# Fitting a minibinder to a bacterial globin sensor

How does a small helical protein cover a surface where greasy, polar and charged groups lie side by side? That is the problem at this site on a bacterial globin-sensor domain-containing protein. Aromatic rings and methionines share the surface with glutamines and an arginine, and burying a polar group is costly unless it finds a partner to replace water.

The target sequence: MSKVMDWPARFQEMIDFVGLTDDERQLIKDSGPIILGHVRKLTEGIYDQLLAYPESAQFFTTEDGERDEKRIEDNIQTMISWFRAAVTAPTNQGFIRYLVGISQMHANIPVHRPNNAPVAPRYVIGTISYYQTNLDEILHQQMADPELARRTCVAWNKWLLVMLELMLANYLLHDR

The starting minibinder, 77 residues long: SLADEYFEAADELERMFAEKDELAEIEDDLGIELTPEEQKAKEKAENAQDTYFQFFMLPLEEFLSDENIKEIIKLVE

The two are predicted to dock like this:
């Protein structure tokens, strides 16, 4: 209650825990052009998955039950922007607090959502898993050196989980 | 700096949201009537939270613009 979370320290602790090295952050940066070339299609695939299940589809349909194409496109553009930052493996406080703010928004009853319900954390986890498995396939298809592809996929797994931890933080915090 | 002011505002907003949730629990769960000062603080935090969350719907580059950061800073006065 009286002390706010030290988000930069928490972020660094998770980096240290998963063992994300500076060399691995460089592999993420080097993969950037490949990843950014695919991010729109990947993100469209996530929304196809979210729309296939009634519980998650409710966040992306209009009152008439139609796809909310504007909301979906706005979210796709936001995700593309997020990946543009993410491929630089940033540790600056602006990026950290952006992830925290997304966490706060997802964990609270969002005023812009039709059902006034928090996003269930399993869909956040599922989205990260979807990115991880599809990035793995893309990197192995696009990189000539399979050992470099493998190491790059390991780096992305660690990095995605570091970011995921912040995006789940407000589901896991218990204020009393 | 503007960045430092934003980081301080974000910390204050987090504190305001926690207090708002605590005041709501006191009122709803314990049945204790809030003082006028407490009610005003709760309403300010509720309004600030609604506005603050809308910024996270923007692409990151727009979110970090000086104009938007200044608007976030204004939420804590």
């Amino acid at each position: 209650m009286s002390k706010v979370m030290d988000w930069p320290a928490r972020f660094q602790e998770m980096i240290d825990f998963v063992g994300l090295t500076d060399d691995e952050r460089q592999l993420i940066k080097d993969s950037g052009p490949i990843i950014l070339g695919h991010v729109r299609k990947l993100t469209e695939g996530i929304y196809d998955q979210l729309l296939a299940y009634p519980e998650s589809a409710q966040f992306f349909t209009t009152e008439d039950g139609e796809r909310d194409e504007k909301r979906i496109e706005d979210n796709i553009q936001t995700m593309i922007s997020w990946f543009r930052a993410a491929v630089t493996a940033p540790t600056n406080q602006g990026f950290i607090r952006y992830l925290v703010g997304i966490s706060q928004m997802h964990a609270n009853i969002p005023v812009h959502r039709p059902n006034n319900a928090p996003v269930a954390p399993r869909y956040v986890i599922g989205t990260i898993s979807y990115y991880q498995t599809n990035l793995d396939e893309i990197l192995h298809q696009q990189m000539a050196d399979p050992e470099l592809a493998r190491r790059t996929c390991v780096a992305w797994n660690k990095w995605l989980l570091v970011m995921l931890e912040l995006m789940l933080a407000n589901y896991l915090l218990h204020d009393r | 700096s503007l960045a430092d002011e934003y980081f301080e505002a974000a910390d204050e907003l987090e504190r305001m949201f926690a207090e708002k949730d605590e005041l709501a629990e006191i009122e709803d769960d314990l049945g204790i009537e809030l003082t006028p000062e407490e009610q005003k603080a709760k309403e300010k935090a509720e309004n600030a939270q609604d506005t603050y969350f809308q910024f996270f719907m923007l692409p990151l580059e727009e979110f970090l613009s000086d104009e938007n950061i200044k608007e976030i800073i204004k939420l804590v006065e």

All structures and outcomes here come from computed models of the complex, and none is measured.

In the starting model, the binder's first helix lies against target V4, W7 and R97. Its second helix covers target G101, Q104 and M105, and both the second and third helices meet target Y98. Each round makes one or more replacements in the template, meaning the best design so far.

## Around target Y98 and R97

Round 1. What does F63L do in the binder's third helix?

Result: It comes out ahead in the prediction, and L63 joins the template. Leucine rests against target Y98, as phenylalanine did, so this contact needs no aromatic ring. Elsewhere, binder E14 and L58 lose hydrogen bonds to target M5 and Y98 respectively, and binder E61 loses its salt bridge to target R84. The contacts do not explain the gain.

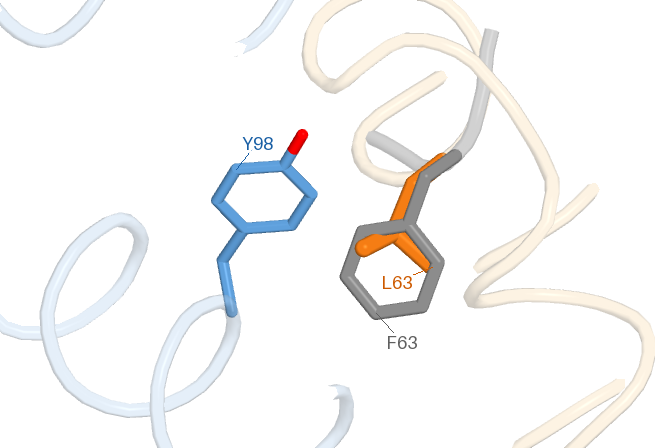
F63L beside target Y98, with the old side chain in gray, the new one in orange and the target in blue. Each close-up shows one of several predicted models, with close polar atoms joined by dashes; the text counts only contacts that most of the models share.

Round 2. How do F53L in the second helix and L60I and L63K in the third fare together?

Result: The combination is computed to be strongly unfavorable and is dropped. In the template, binder F53 covers target Q104, M105 and N108, while binder L60 and L63 flank target Y98. The variant has no reliable placement on the target. Lost nonpolar surface or a charge beside the tyrosine could be responsible, but no single replacement can be blamed.

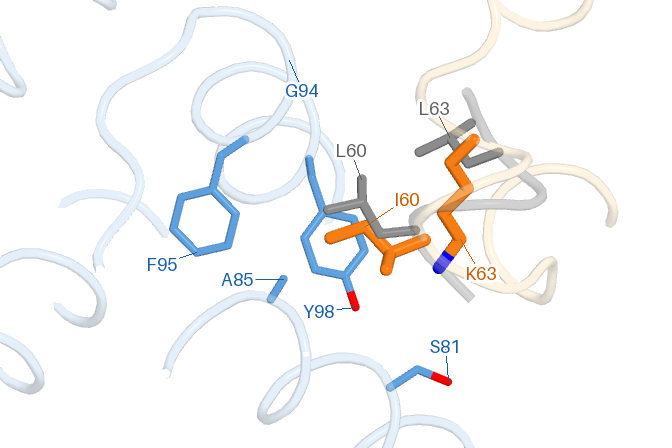
L60I and L63K with target S81, A85, G94, F95 and Y98.

Round 3. What happens with A10Y in the first helix?

Result: The design falls far behind in the prediction, so A10 stays. Alanine's methyl group sits against target R97, whereas the tyrosine variant cannot be docked with confidence. A plausible reading is that the helix approaches too closely here to admit a ring.

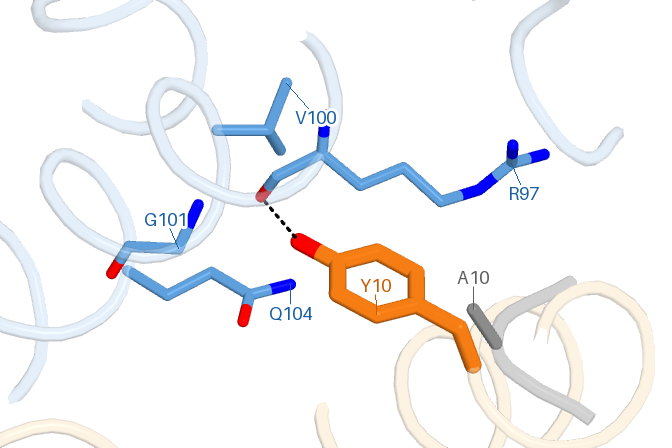
A10Y with target R97, V100, G101 and Q104.

Round 4. One turn away, what does F7Y do?

Result: This replacement is computed to be favorable and is carried forward. Binder F7 touched target Q93, G94 and R97. Tyrosine keeps the Q93 and R97 contacts, and binder E14 regains its hydrogen bond to the target M5 backbone. A ring with a hydroxyl may suit these polar neighbors, although Y7 shows no steady hydrogen bond of its own in this model.

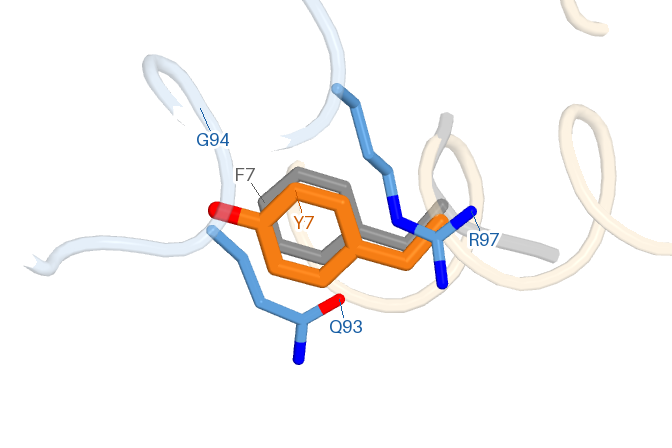
F7Y with target Q93, G94 and R97.

## The first helix and the target's chain ends

Round 5. What comes of combining E14D and E25L in the first helix with L63M in the third?

Result: The trio comes out far behind in the prediction, and the template stands. Binder E14 lay against target V4 and W7, hydrogen bonding to W7 and the M5 backbone. The shorter aspartate bonds to target W7 and Q104 but gives up the packing and the backbone bond. E25L removes a salt bridge to target R176, while binder M63 still meets target Y98. Losing either glutamate may matter, but the effects cannot be separated.

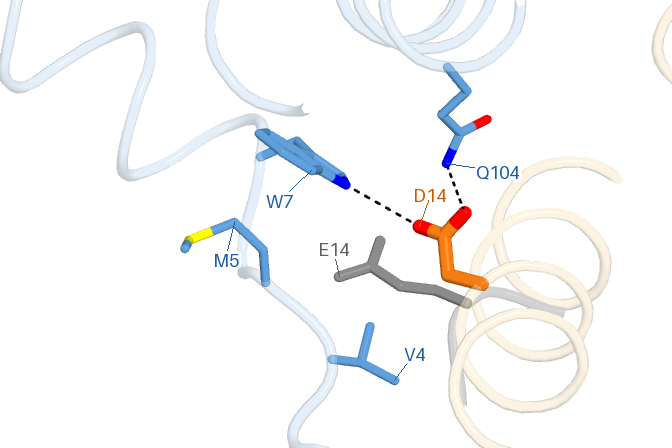
E14D with target V4, M5, W7 and Q104.

Round 6. What if E14R alone reverses the charge?

Result: The reversal is computed to be highly unfavorable and is not kept. Glutamate's contacts with target V4, M5 and W7 give way to an uncertain complex. A carboxylate accepts hydrogen bonds from backbone and tryptophan NH groups, a job that arginine, a bulkier donor, probably cannot take over.

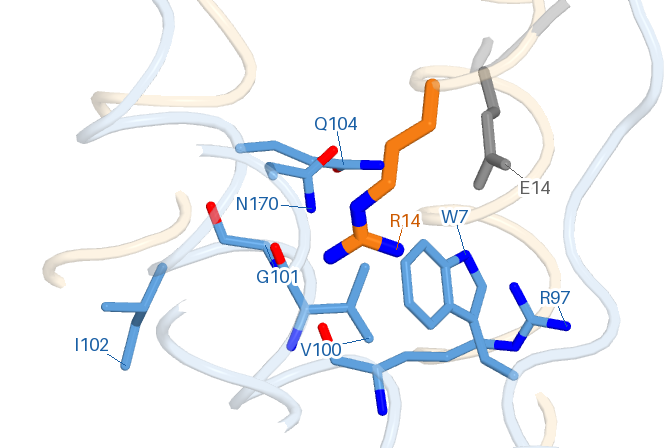
E14R, overlaid on the template's pose, with nearby target residues including W7, R97 and Q104.

Round 7. Farther along the first helix, how does E22S fare?

Result: It lands far behind in the prediction, so E22 remains. The glutamate only grazes target S2, yet with serine the binder finds no dependable position. So slight a contact does not account for so large an effect.

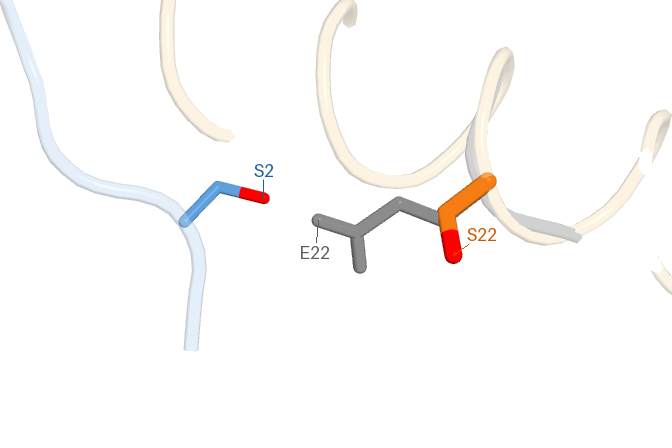
E22S, overlaid on the template's pose, near target S2.

Round 8. What follows when D29Q removes a charge from the same helix?

Result: The prediction is about level, and the template keeps D29. Neither side chain holds a lasting contact with the target. Binder E14 loses its bond to the target M5 backbone, which suggests, as in round 1, that this particular bond is dispensable.

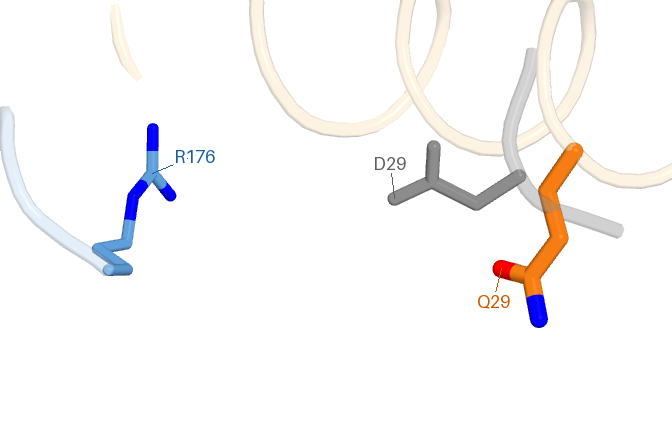
D29Q with target R176.

## The second helix and its adjoining loop

Round 9. What does L58P do in the loop after the second helix?

Result: Proline is computed to be very unfavorable, and L58 stays. The leucine makes only glancing contact with target Y98, but the variant has no trustworthy binding mode. Proline restricts the backbone and lacks an amide hydrogen, so it may distort the loop that positions the third helix.

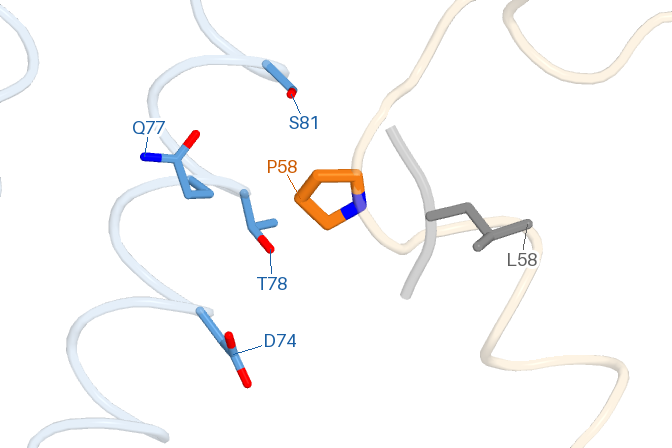
L58P with target D74, Q77, T78 and S81.

Round 10. How does the second helix respond to F56R?

Result: The prediction puts it far behind, and F56 is retained. Phenylalanine lies over target Y98 and G101, while the arginine variant cannot be placed reliably. Glycine leaves an open patch on a helix that a flat ring can cover, and burying a charge there is probably costly.

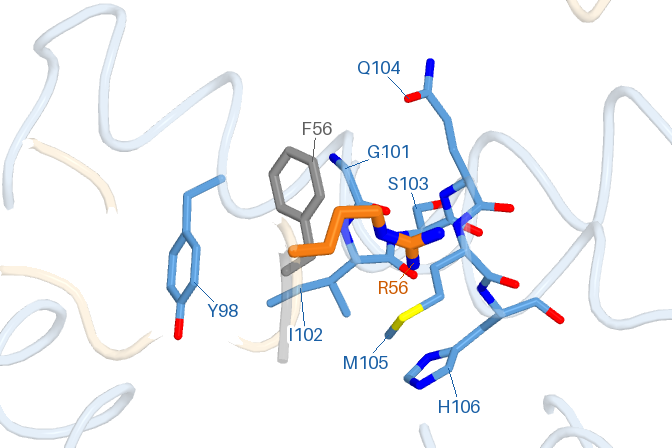
F56R, overlaid on the template's pose, with target residues including Y98, G101, I102 and M105.

Round 11. What about I26R in the first helix, together with E46Q and M57K in the second?

Result: The set comes out ahead in the prediction, and all three enter the template. Binder positions 26 and 46 have no persistent target contact before or after. Binder M57 only brushed target T78 and M105, whereas K57 settles against M105, and binder L60 gains contact with target A85. Lysine's hydrocarbon stem can lie along a methionine while its charge stays in water. That may help, but the credit belongs to the set.

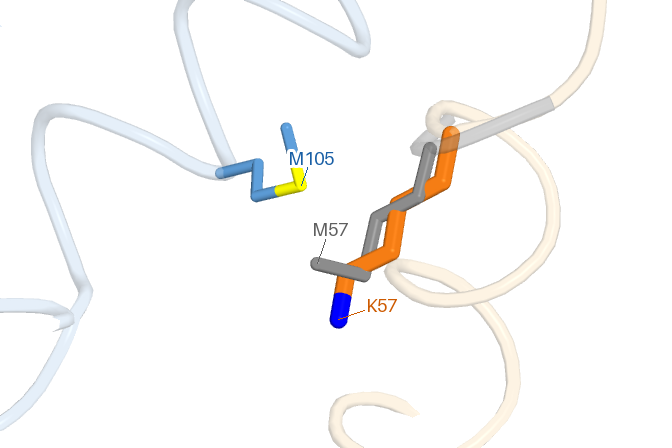
M57K beside target M105.

## Beside target V4 and W7

Round 12. What happens when E14L puts a nonpolar side chain in this part of the first helix?

Result: Leucine is computed to be strongly unfavorable and is discarded. Glutamate both packed and hydrogen bonded here, and without it the model gives no convincing complex. Although target V4 and W7 are largely greasy, leucine offers nothing to the nearby NH groups, which may explain the loss.

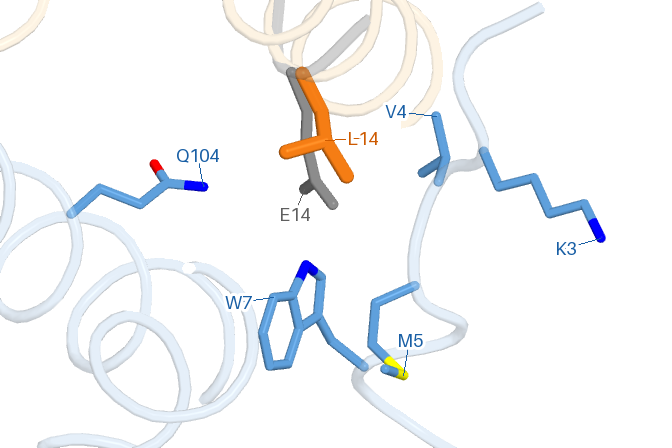
E14L, overlaid on the template's pose, with target K3, V4, M5, W7 and Q104.

Round 13. How does an aromatic ring fare there, with E14F?

Result: It too trails far behind in the prediction, leaving E14 in place. Phenylalanine could in principle stack on target W7, but no reliable arrangement emerges. Taken together, the variants suggest that this position needs a hydrogen bond acceptor with glutamate's reach, though aspartate was tested only alongside other replacements.

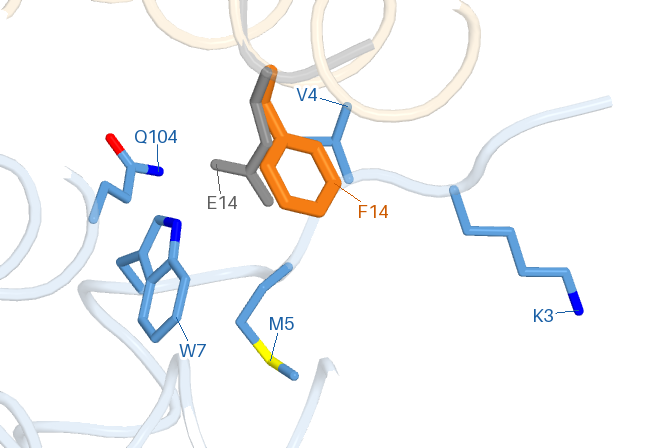
E14F, overlaid on the template's pose, with target K3, V4, M5, W7 and Q104.

## The binder's outer surface

Round 14. What do A3Q and A24R in the first helix do alongside E71A in the fourth?

Result: They are computed to be roughly neutral and are not adopted. None of these positions engages the target steadily, with either the old or the new side chain. Binder Y7 gains a hydrogen bond to the target G94 backbone, without a clear overall benefit.

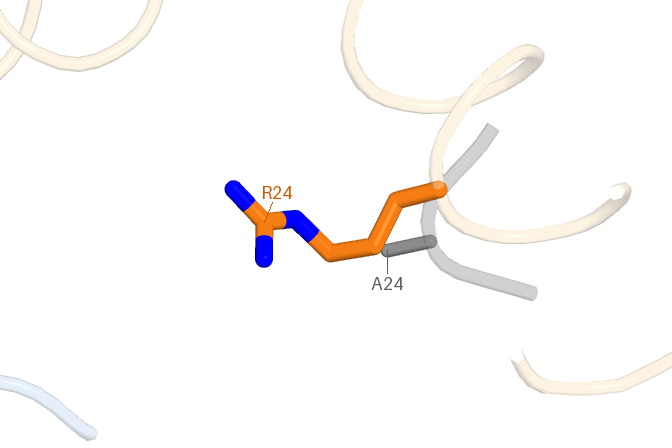
A24R, with no target residue close enough to be drawn.

Round 15. What is the effect of reversing a charge in the fourth helix with K70E?

Result: The prediction hardly moves, and K70 stays. Neither lysine nor glutamate keeps in touch with the target, which probably explains why either charge is tolerated.

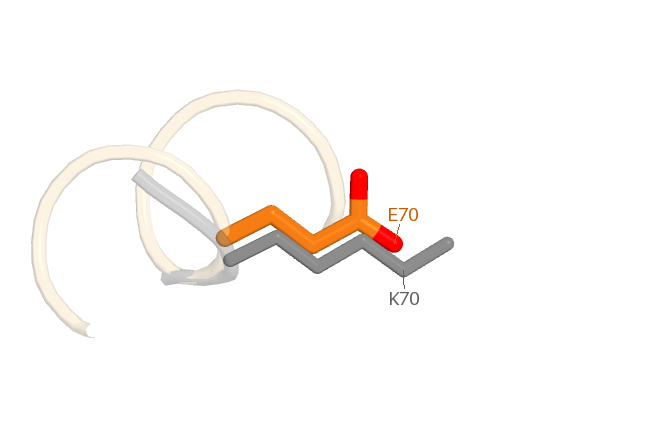
K70E, with no target residue near enough to show.

## What this target wants from a binder

The best design overall is the template from round 11, carrying F7Y, I26R, E46Q, M57K and F63L. It comes out far ahead of the start in the prediction, and its interface is modelled with confidence.

Its sequence: SLADEYYEAADELERMFAEKDELAEREDDLGIELTPEEQKAKEKAQNAQDTYFQFFKLPLEELLSDENIKEIIKLVE

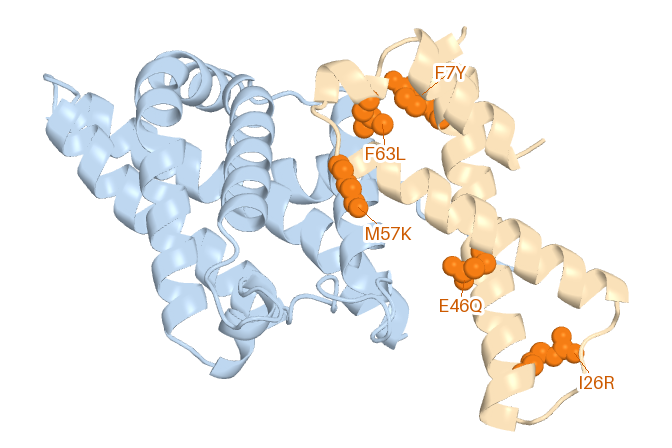
The whole final complex, with the target in pale blue, the binder in pale orange and side chains that differ from the start as orange spheres.

Along the binder's first helix, the predictions favor tyrosine at position 7 against target Q93 and R97, a small residue at 10, and glutamate at 14 to pack and hydrogen bond beside target V4 and W7. Binder D11 forms a salt bridge with target R97 and binder R15 leans on target V4, though neither was varied.

Across the rest of the interface, they favor nonpolar cover. Binder F56 lies over target Y98 and G101, and leucine does better than phenylalanine at binder position 63. Binder F53 and K57 against target M105, and binder L60 against target A85 and Y98, fit the same pattern, but were tested only in combinations.

The predictions argue against a bulky ring at binder position 10, a positive or purely nonpolar side chain at 14, arginine at 56, proline at 58 and serine at 22. The last two are a caution that a residue making little contact with the target is not always free to change.